Student: What surface does this nanobody cover on its target, a bacterial RelE/ParE family toxin?

Target: MTIRFIDEALEEFLDAISYYEEAGSGLGERFQNEVDRCVSSIAARPEIYRIRSGTHRRINLRMFPYYIPYVIKNEILWVLAVAHSSRRPSYWISRRKPVD

Starting nanobody: EVQLVESGGGLVQPGGSLRLSCTASGMTSRLNIMGWYRQAPGNQRELAATITSRGRTNYADSVKGRFTISRDKNTVYLQMNSLKPEDTAVYYCHLKLYLITGKSESYWGQGTQVTVSS

Co-folded model of the target and the binder:
């Protein structure tokens, strides 16, 4: 399954990577790797995740206070945000419309 | 294809200043981190300073307060003030592009020599 970040999500991803690298050498890379692992695991199992069409889903990062809301549409896993856990869904929920 | 063109190195006395520049061309994404890594003889390449396409900066502790990184679109500048002999190294421009897939690609310049010597 093809993975795509919408522009706003990719910007948030870059900002978080940079933030963690400033906080500790190598933490930005660990953050990037954890996001990549989470998103890739969903993309590897499209038959399971496609059944839940019509609703967005989220994955929480295990080692960082972030979550990844996503939708699957037309054989594409769309990452809608790279969101800090304190941020409520209302700020990214409208991002579904351009994908739909 | 992606190319990085560096300039601005040279020989300077301790306490002096140099300004490095690096221009990236052929980039396929607006979202990136650019910066400078340095390698002294016998040492591993280490971070000096980086700046994201959104303006966030990071500095190695050894250069904080003396070096300032800035950018204008695809050109990054490193203003190096109060230079010390231990700043002597080859300085490499680095570009990390972030693709819409969430993957990244790294590109390196050929390096420019900075020598701080009395």
């Amino acid at each position: 399954m093809t993975i795509r970040f919408i522009d706003e999500a990719l910007e948030e991803f870059l900002d978080a990577i940079s933030y963690y690298e400033e906080a500790g050498s190598g933490l930005g890379e660990r953050f990037q790797n954890e996001v990549d692992r989470c998103v890739s695991s969903i993309a590897a199992r499209p038959e399971i995740y496609r059944i839940r069409s019509g609703t967005h889903r989220r994955i929480n990062l295990r080692m960082f206070p972030y979550y990844i809301p996503y939708v699957i549409k037309n054989e594409i896993l769309w990452v809608l945000a790279v969101a800090h856990s304190s941020r409520r869904p209302s700020y990214w929920i409208s991002r579904r419309k351009p994908v739909d | 294809e992606v190319q990085l063109v560096e300039s601005g190195g040279g020989l300077v006395q301790p306490g002096g200043s140099l300004r490095l520049s690096c221009t990236a061309s052929g980039m396929t994404s607006r979202l990136n981190i650019m910066g400078w890594y340095r390698q002294a003889p016998g040492n591993q390449r280490e971070l000096a300073a980086t700046i994201t396409s959104r303006g966030r900066t990071n500095y190695a502790d050894s250069v904080k307060g003396r070096f300032t990184i800035s950018r204008d679109k695809n050109t990054v500048y490193l203003q190096m003030n109060s230079l010390k002999p231990e700043d002597t190294a080859v300085y490499y421009c680095h570009l990390k592009l972030y693709l819409i897939t969430g993957k990244s690609e790294s590109y390196w310049g050929q390096g420019t020599q900075v020598t701080v010597s009395s």

Tutor: Mainly a helical face, where target L10, L14 and I17 lie among acidic residues, plus the strand around R4 and F5. Numbering is sequential along each chain. All structures and binding outcomes here are computed, not measured.

Student: Binder S53, in CDR2, grazes target L14. Does S53T improve recognition?

Tutor: No, predicted recognition worsens. Threonine makes no steady contact, and binder R56 loses its salt bridge to target E22. The added methyl may unsettle the loop.

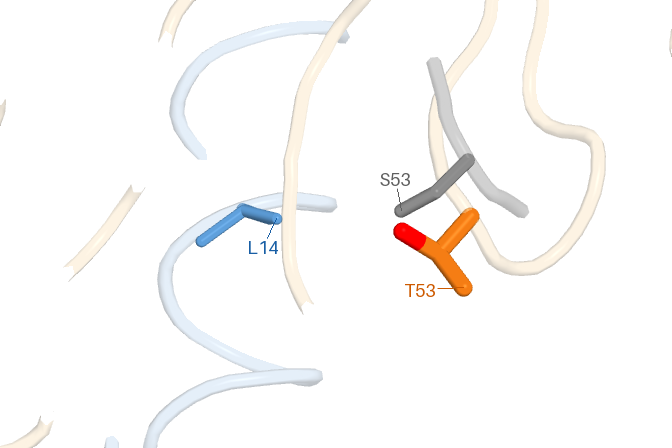
S53T beside target L14, with the old side chain gray, the new one orange and target residues blue. In every panel, a dashed line is a polar contact in that particular model; a bond that most other predictions lack is treated as absent in the text.

Student: Binder T101, in CDR3, brushes target I3 and F5. What would you expect from T101L?

Tutor: Expect much weaker binding. No reliable pose emerges; perhaps leucine is too bulky beside the strand.

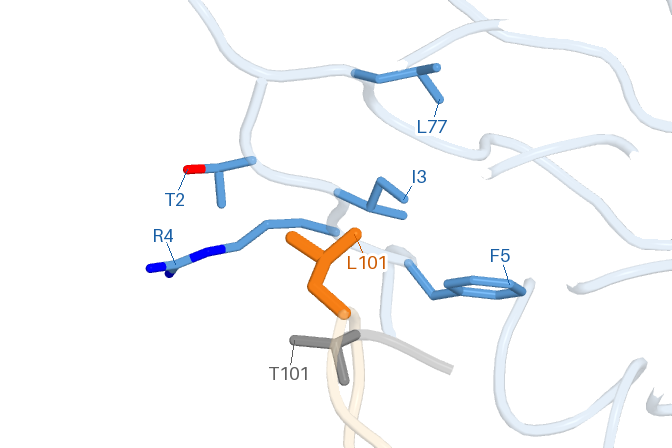
T101L overlaid on the earlier pose, near target I3, R4 and F5.

Student: Is S53Y, replacing that serine beside target L14, a downgrade from the running best?

Tutor: Yes, a large predicted downgrade. The model cannot place this mutant with confidence, and I suspect the ring is hard to accommodate.

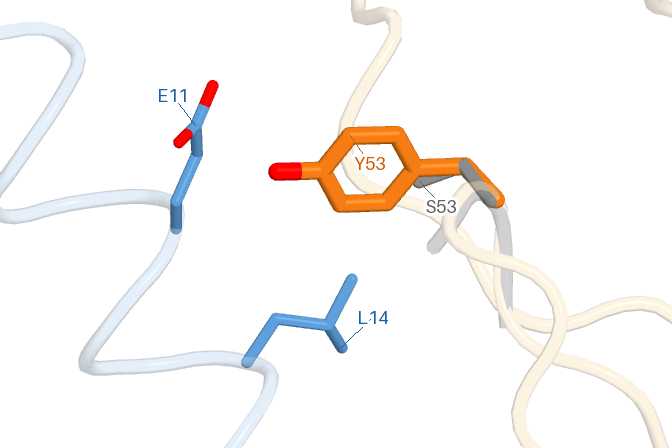
S53Y with target E11 and L14.

Student: Binder I100, in CDR3, rests against target R4 and shares a backbone hydrogen bond with F5. Would I100L be expected to raise or lower binding?

Tutor: It is predicted to lower it sharply. No dependable pose remains, and the original contacts don't explain why so similar a side chain costs so much.

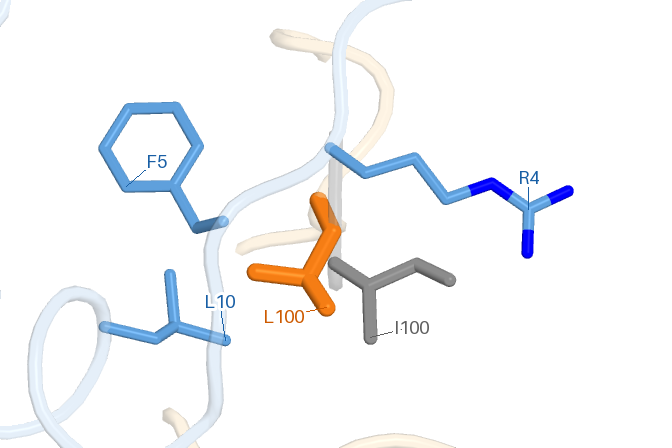
I100L overlaid on the earlier pose, near target R4, F5 and L10.

Student: Binder R54, in CDR2, forms salt bridges with target E11 and D15. Is R54L beneficial?

Tutor: No, it is predicted to be inconsequential. Leucine lies against target E11 and L14 while binder R56 pairs with D15, possibly offsetting the lost bridges. We keep the starting design.

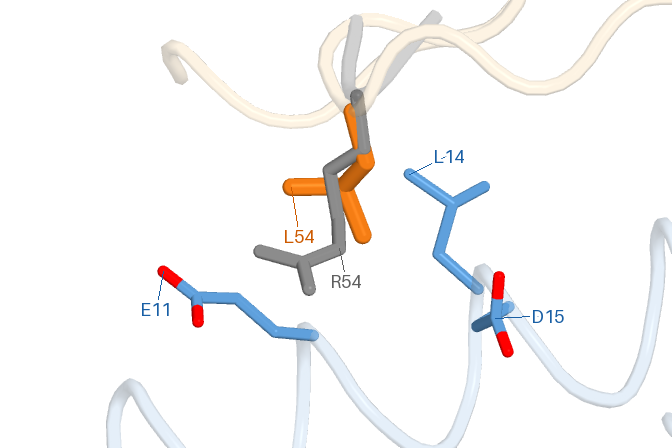
R54L with target E11, L14 and D15.

Student: Binder N32, in CDR1, only skims target L14. Would you expect N32A to destabilise the complex?

Tutor: No, the complex is likely stabilised, and this becomes the running best. Alanine still only skims L14, but binder L31 gains contact with target D7, binder I33 reaches target I17, and binder T52 hydrogen-bonds to target D15. Although binder R54 loses its bridge to target E11, the smaller residue seems to let its neighbours settle.

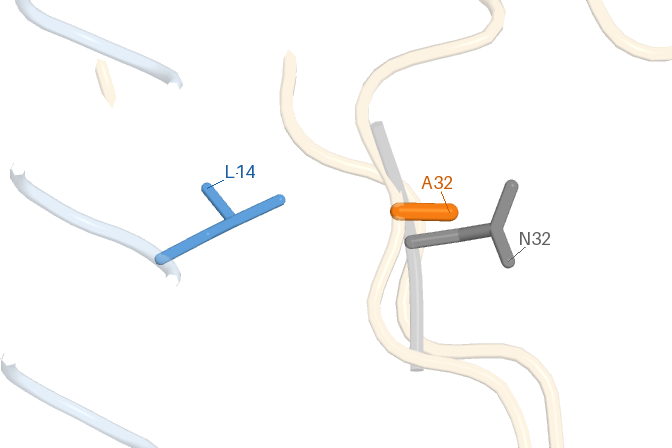
N32A beside target L14.

Student: Binder R54 now leans on target E11 and bridges to D15. Does R54F improve recognition?

Tutor: No, modelled recognition worsens. The ring meets target L10, E11 and L14, but the D15 bridge goes, and binder L31 and I33 lose contacts. Leucine was tolerated earlier, so ring bulk may matter more than lost charge.

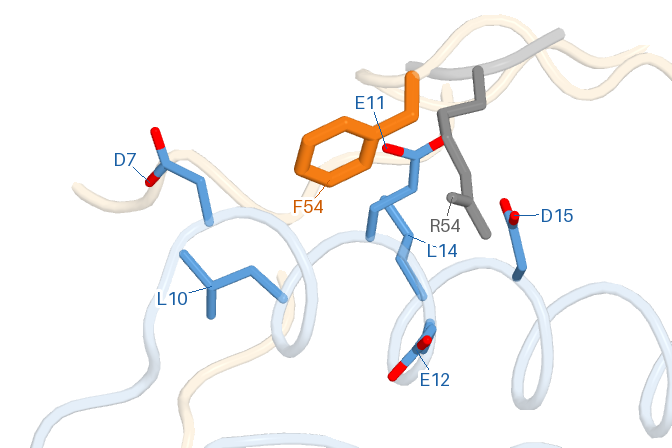
R54F with target L10, E11, L14 and D15.

Student: What would you expect from I100D, at the isoleucine beside target R4 and F5?

Tutor: Expect stronger binding, probably. Aspartate keeps the packing and backbone hydrogen bond and adds a salt bridge to target R4. A short polar group plausibly suits that charged neighbour. It joins N32A in the running best.

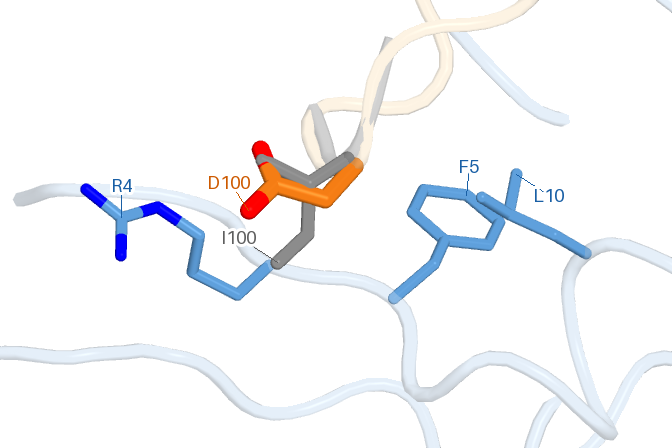
I100D with target R4, F5 and L10.

Student: Binder G102, in CDR3, lightly touches target F5, L10, F13 and Q32. Is G102I a downgrade?

Tutor: Yes, a predicted downgrade. Isoleucine contacts target F5, F13, V35 and D36, with a backbone hydrogen bond to Q32. However, binder K96 and Y98 lose their hydrogen bonds to Q32, and Y98 leaves target I17. Filling this space apparently displaces the loop.

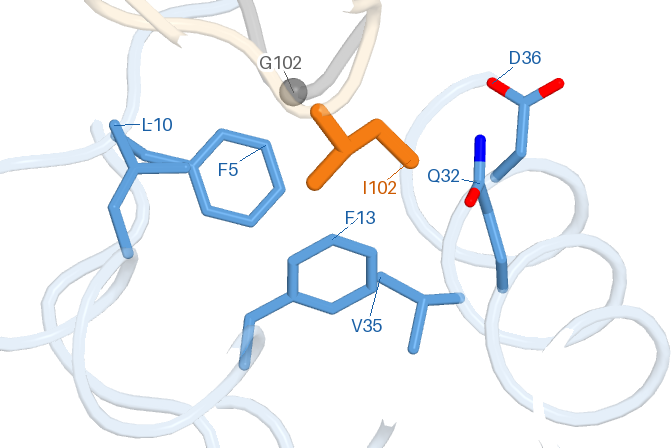
G102I with target F5, F13, Q32, V35 and D36.

Student: In the running best, binder S53 grazes target E11 and L14. Would S53Y be expected to raise or lower binding here?

Tutor: Lower it, the predictions suggest. This time tyrosine settles against both residues, but binder T52 loses its bond to target D15 and binder I33 leaves target I17. The ring probably pushes its neighbours aside.

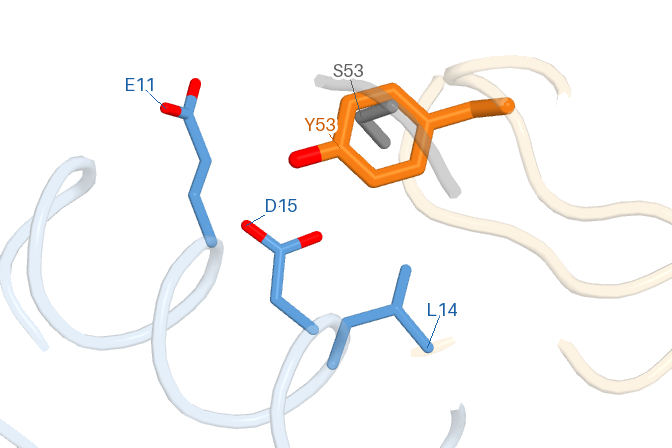
S53Y with target E11, L14 and D15.

Student: Binder T52, in CDR2, touches target L14 and hydrogen-bonds to D15. Is T52R beneficial?

Tutor: No, it is predicted to be highly detrimental. Arginine bridges to target D15, yet binder R56 loses contact there, binder I33 leaves target I17, and binder framework residue K64 loses its bridge to target E22. The charge fits, but the length probably doesn't.

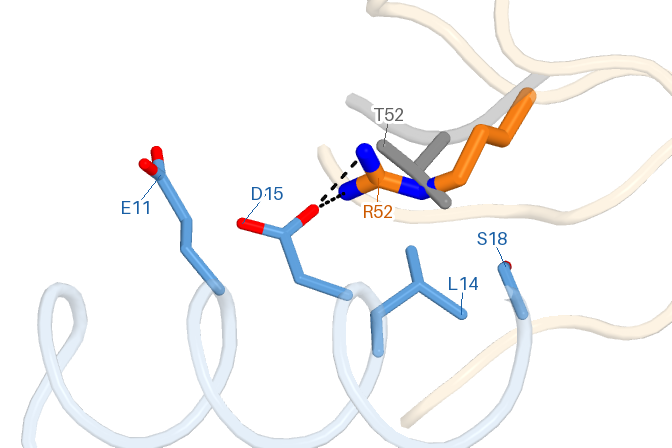
T52R with target L14, D15 and S18.

Student: Binder N58, in CDR2, sits against target E22. Would you expect N58K to destabilise the complex?

Tutor: Yes, it is likely destabilised, and greatly. Lysine contacts target E21 and E22 and bonds to the E21 backbone, but binder I33, R56 and K64 lose the same contacts as with T52R. Another long cation may crowd this region.

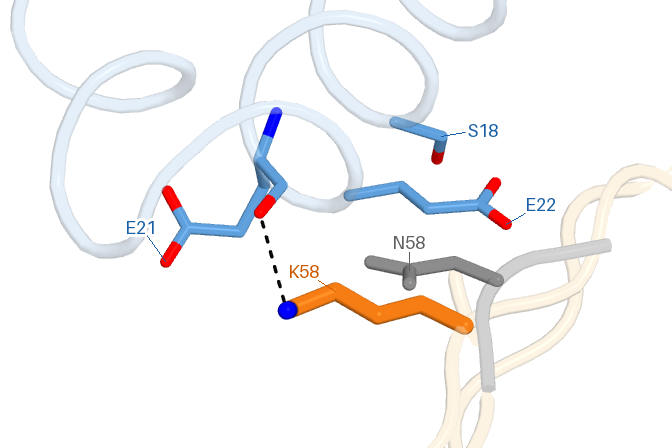
N58K with target S18, E21 and E22.

Student: Does G102E, at the glycine near target F5 and F13, improve recognition?

Tutor: No, predicted recognition is far worse, with no trustworthy pose. Like isoleucine, glutamate presumably needs too much room, and it would also bring charge near hydrophobic residues and target D36.

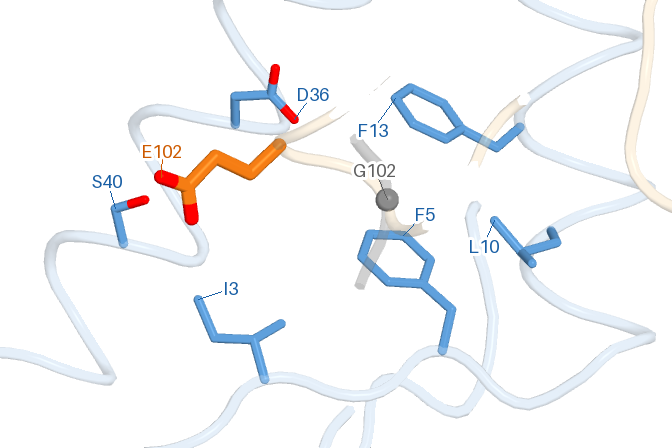
G102E overlaid on the earlier pose, near target F5, F13 and D36.

Student: Binder D100 bridges to target R4 and bonds to the F5 backbone. What would you expect from D100N?

Tutor: Expect roughly unchanged binding. Asparagine loses the bridge but retains the packing and backbone bond, suggesting that small size and polarity matter more than charge. Aspartate stays.

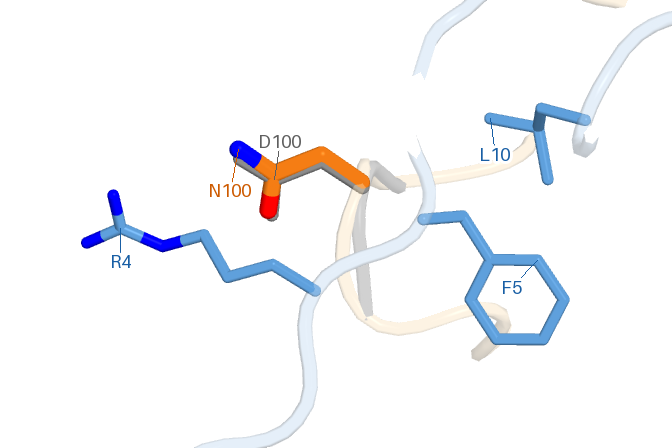
D100N with target R4, F5 and L10.

Student: Binder T50, in CDR2, makes only glancing contact with target S18. Is T50Q a downgrade?

Tutor: Yes, a large one in the predictions. Glutamine merely brushes target S18 and E21, so the contacts leave this unexplained.

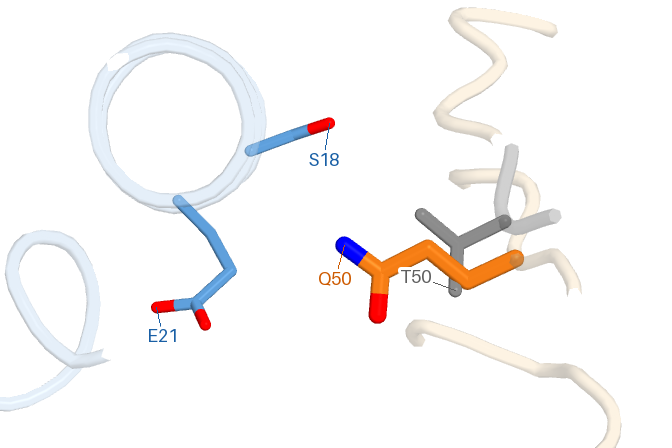
T50Q with target S18 and E21.

Student: Binder Y98, in CDR3, lies against target F13, L14, I17 and Q32, hydrogen-bonding to Q32. Would Y98K be expected to raise or lower binding?

Tutor: Neither; predicted binding stays about the same. Lysine gives up target I17 but keeps F13, L14 and the Q32 bond, its carbon chain perhaps standing in for the ring. Tyrosine stays.

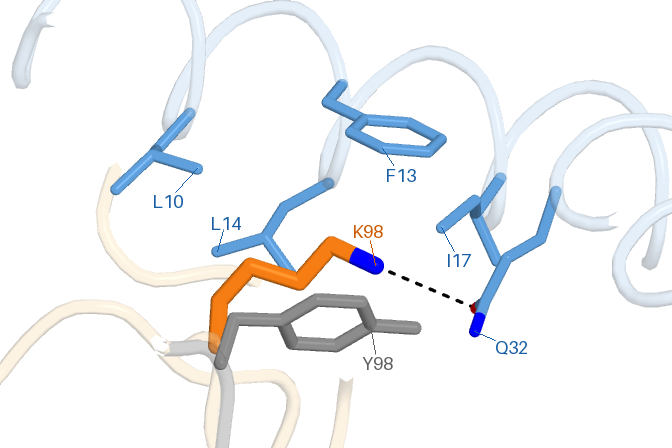
Y98K with target F13, L14, I17 and Q32.

Student: Is Y98R beneficial against that same patch?

Tutor: No, it is modelled as severely detrimental, with no credible pose. Since lysine is tolerated, charge alone is an unlikely cause; arginine's broad polar tip may fit poorly.

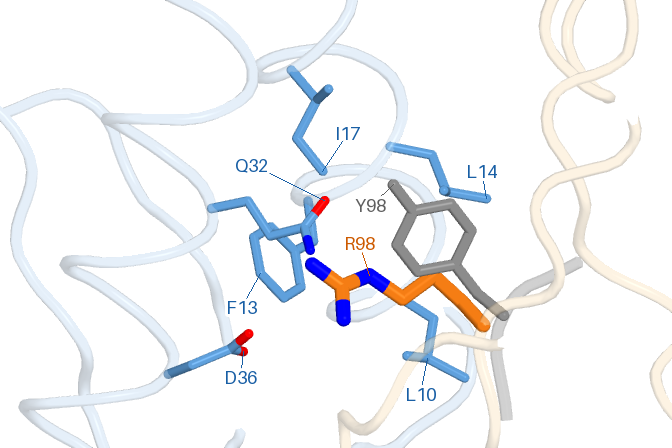
Y98R overlaid on the earlier pose, near target F13, L14, I17 and Q32.

Student: Would you expect Y98F, removing the hydroxyl from that tyrosine beside target Q32, to destabilise the complex?

Tutor: No, the complex is likely stabilised, and we carry this forward. Phenylalanine keeps the packing on target F13, L14, I17 and Q32 without the hydrogen bond. This mostly hydrophobic patch seems to prefer a nonpolar ring.

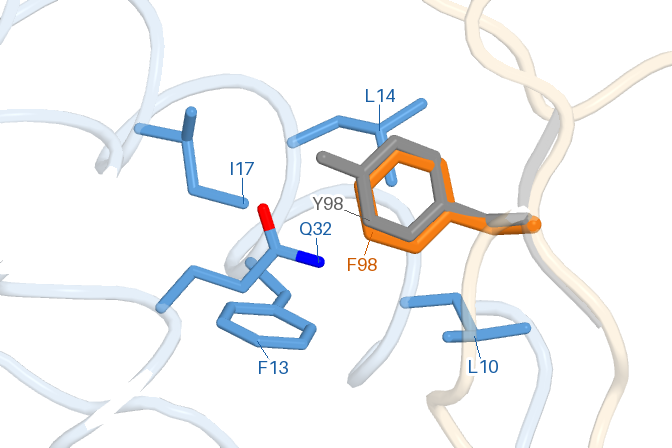
Y98F with target F13, L14, I17 and Q32.

Student: Binder S53 now hydrogen-bonds to target E11. Does S53T improve recognition in this setting?

Tutor: No; predicted recognition is essentially unaffected. Threonine loses that bond and just grazes target L14, so the bond appears to count for little. The contacts don't settle why this mutation cost more earlier. Serine stays.

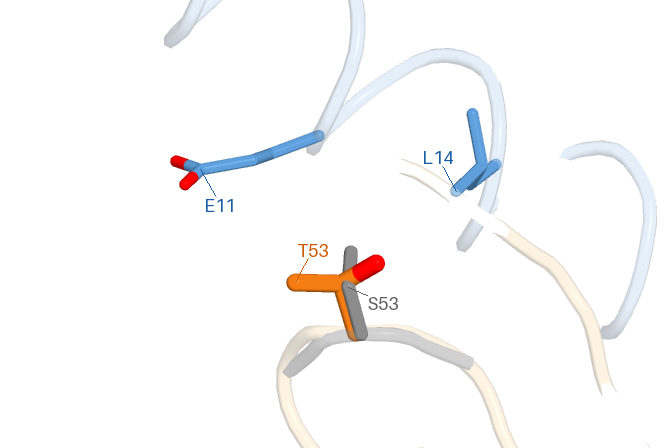
S53T with target E11 and L14.

Student: Which design comes out best overall?

Tutor: The one carrying N32A, I100D and Y98F, predicted to bind far better than the start, with a confidently modelled interface.

Final nanobody: EVQLVESGGGLVQPGGSLRLSCTASGMTSRLAIMGWYRQAPGNQRELAATITSRGRTNYADSVKGRFTISRDKNTVYLQMNSLKPEDTAVYYCHLKLFLDTGKSESYWGQGTQVTVSS

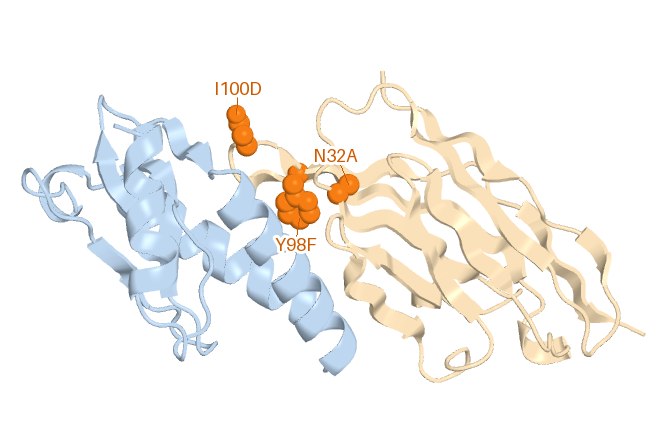
The final complex, with target pale blue, binder pale orange and side chains that differ from the start as orange spheres.

Student: So what does this target want from a binder?

Tutor: The predictions favor nonpolar cover for the helical face: binder L31 on target L10, binder I33 on target L14 and I17, and binder F98 on target F13, L14 and I17. At the strand, they favor a short polar residue at binder 100, aspartate or asparagine, lying against target R4 with its backbone bonded to F5.

Polar contacts surround this core. Binder R30, R54, K64 and K103 pair with target E11, D15, E22 and D36 respectively, binder T52 bonds to target D15, and binder K96 and S104 bond to target Q32.

The predictions also favor staying small, with alanine at binder 32, serine at 53 and glycine at 102. They weigh against the longer replacements tried at binder 50, 52, 58 and 101, rings at 53 and 54, leucine at 100 and arginine at 98. Even beside an acidic surface, an added positive charge or contact is a poor trade when it costs the neighbours theirs.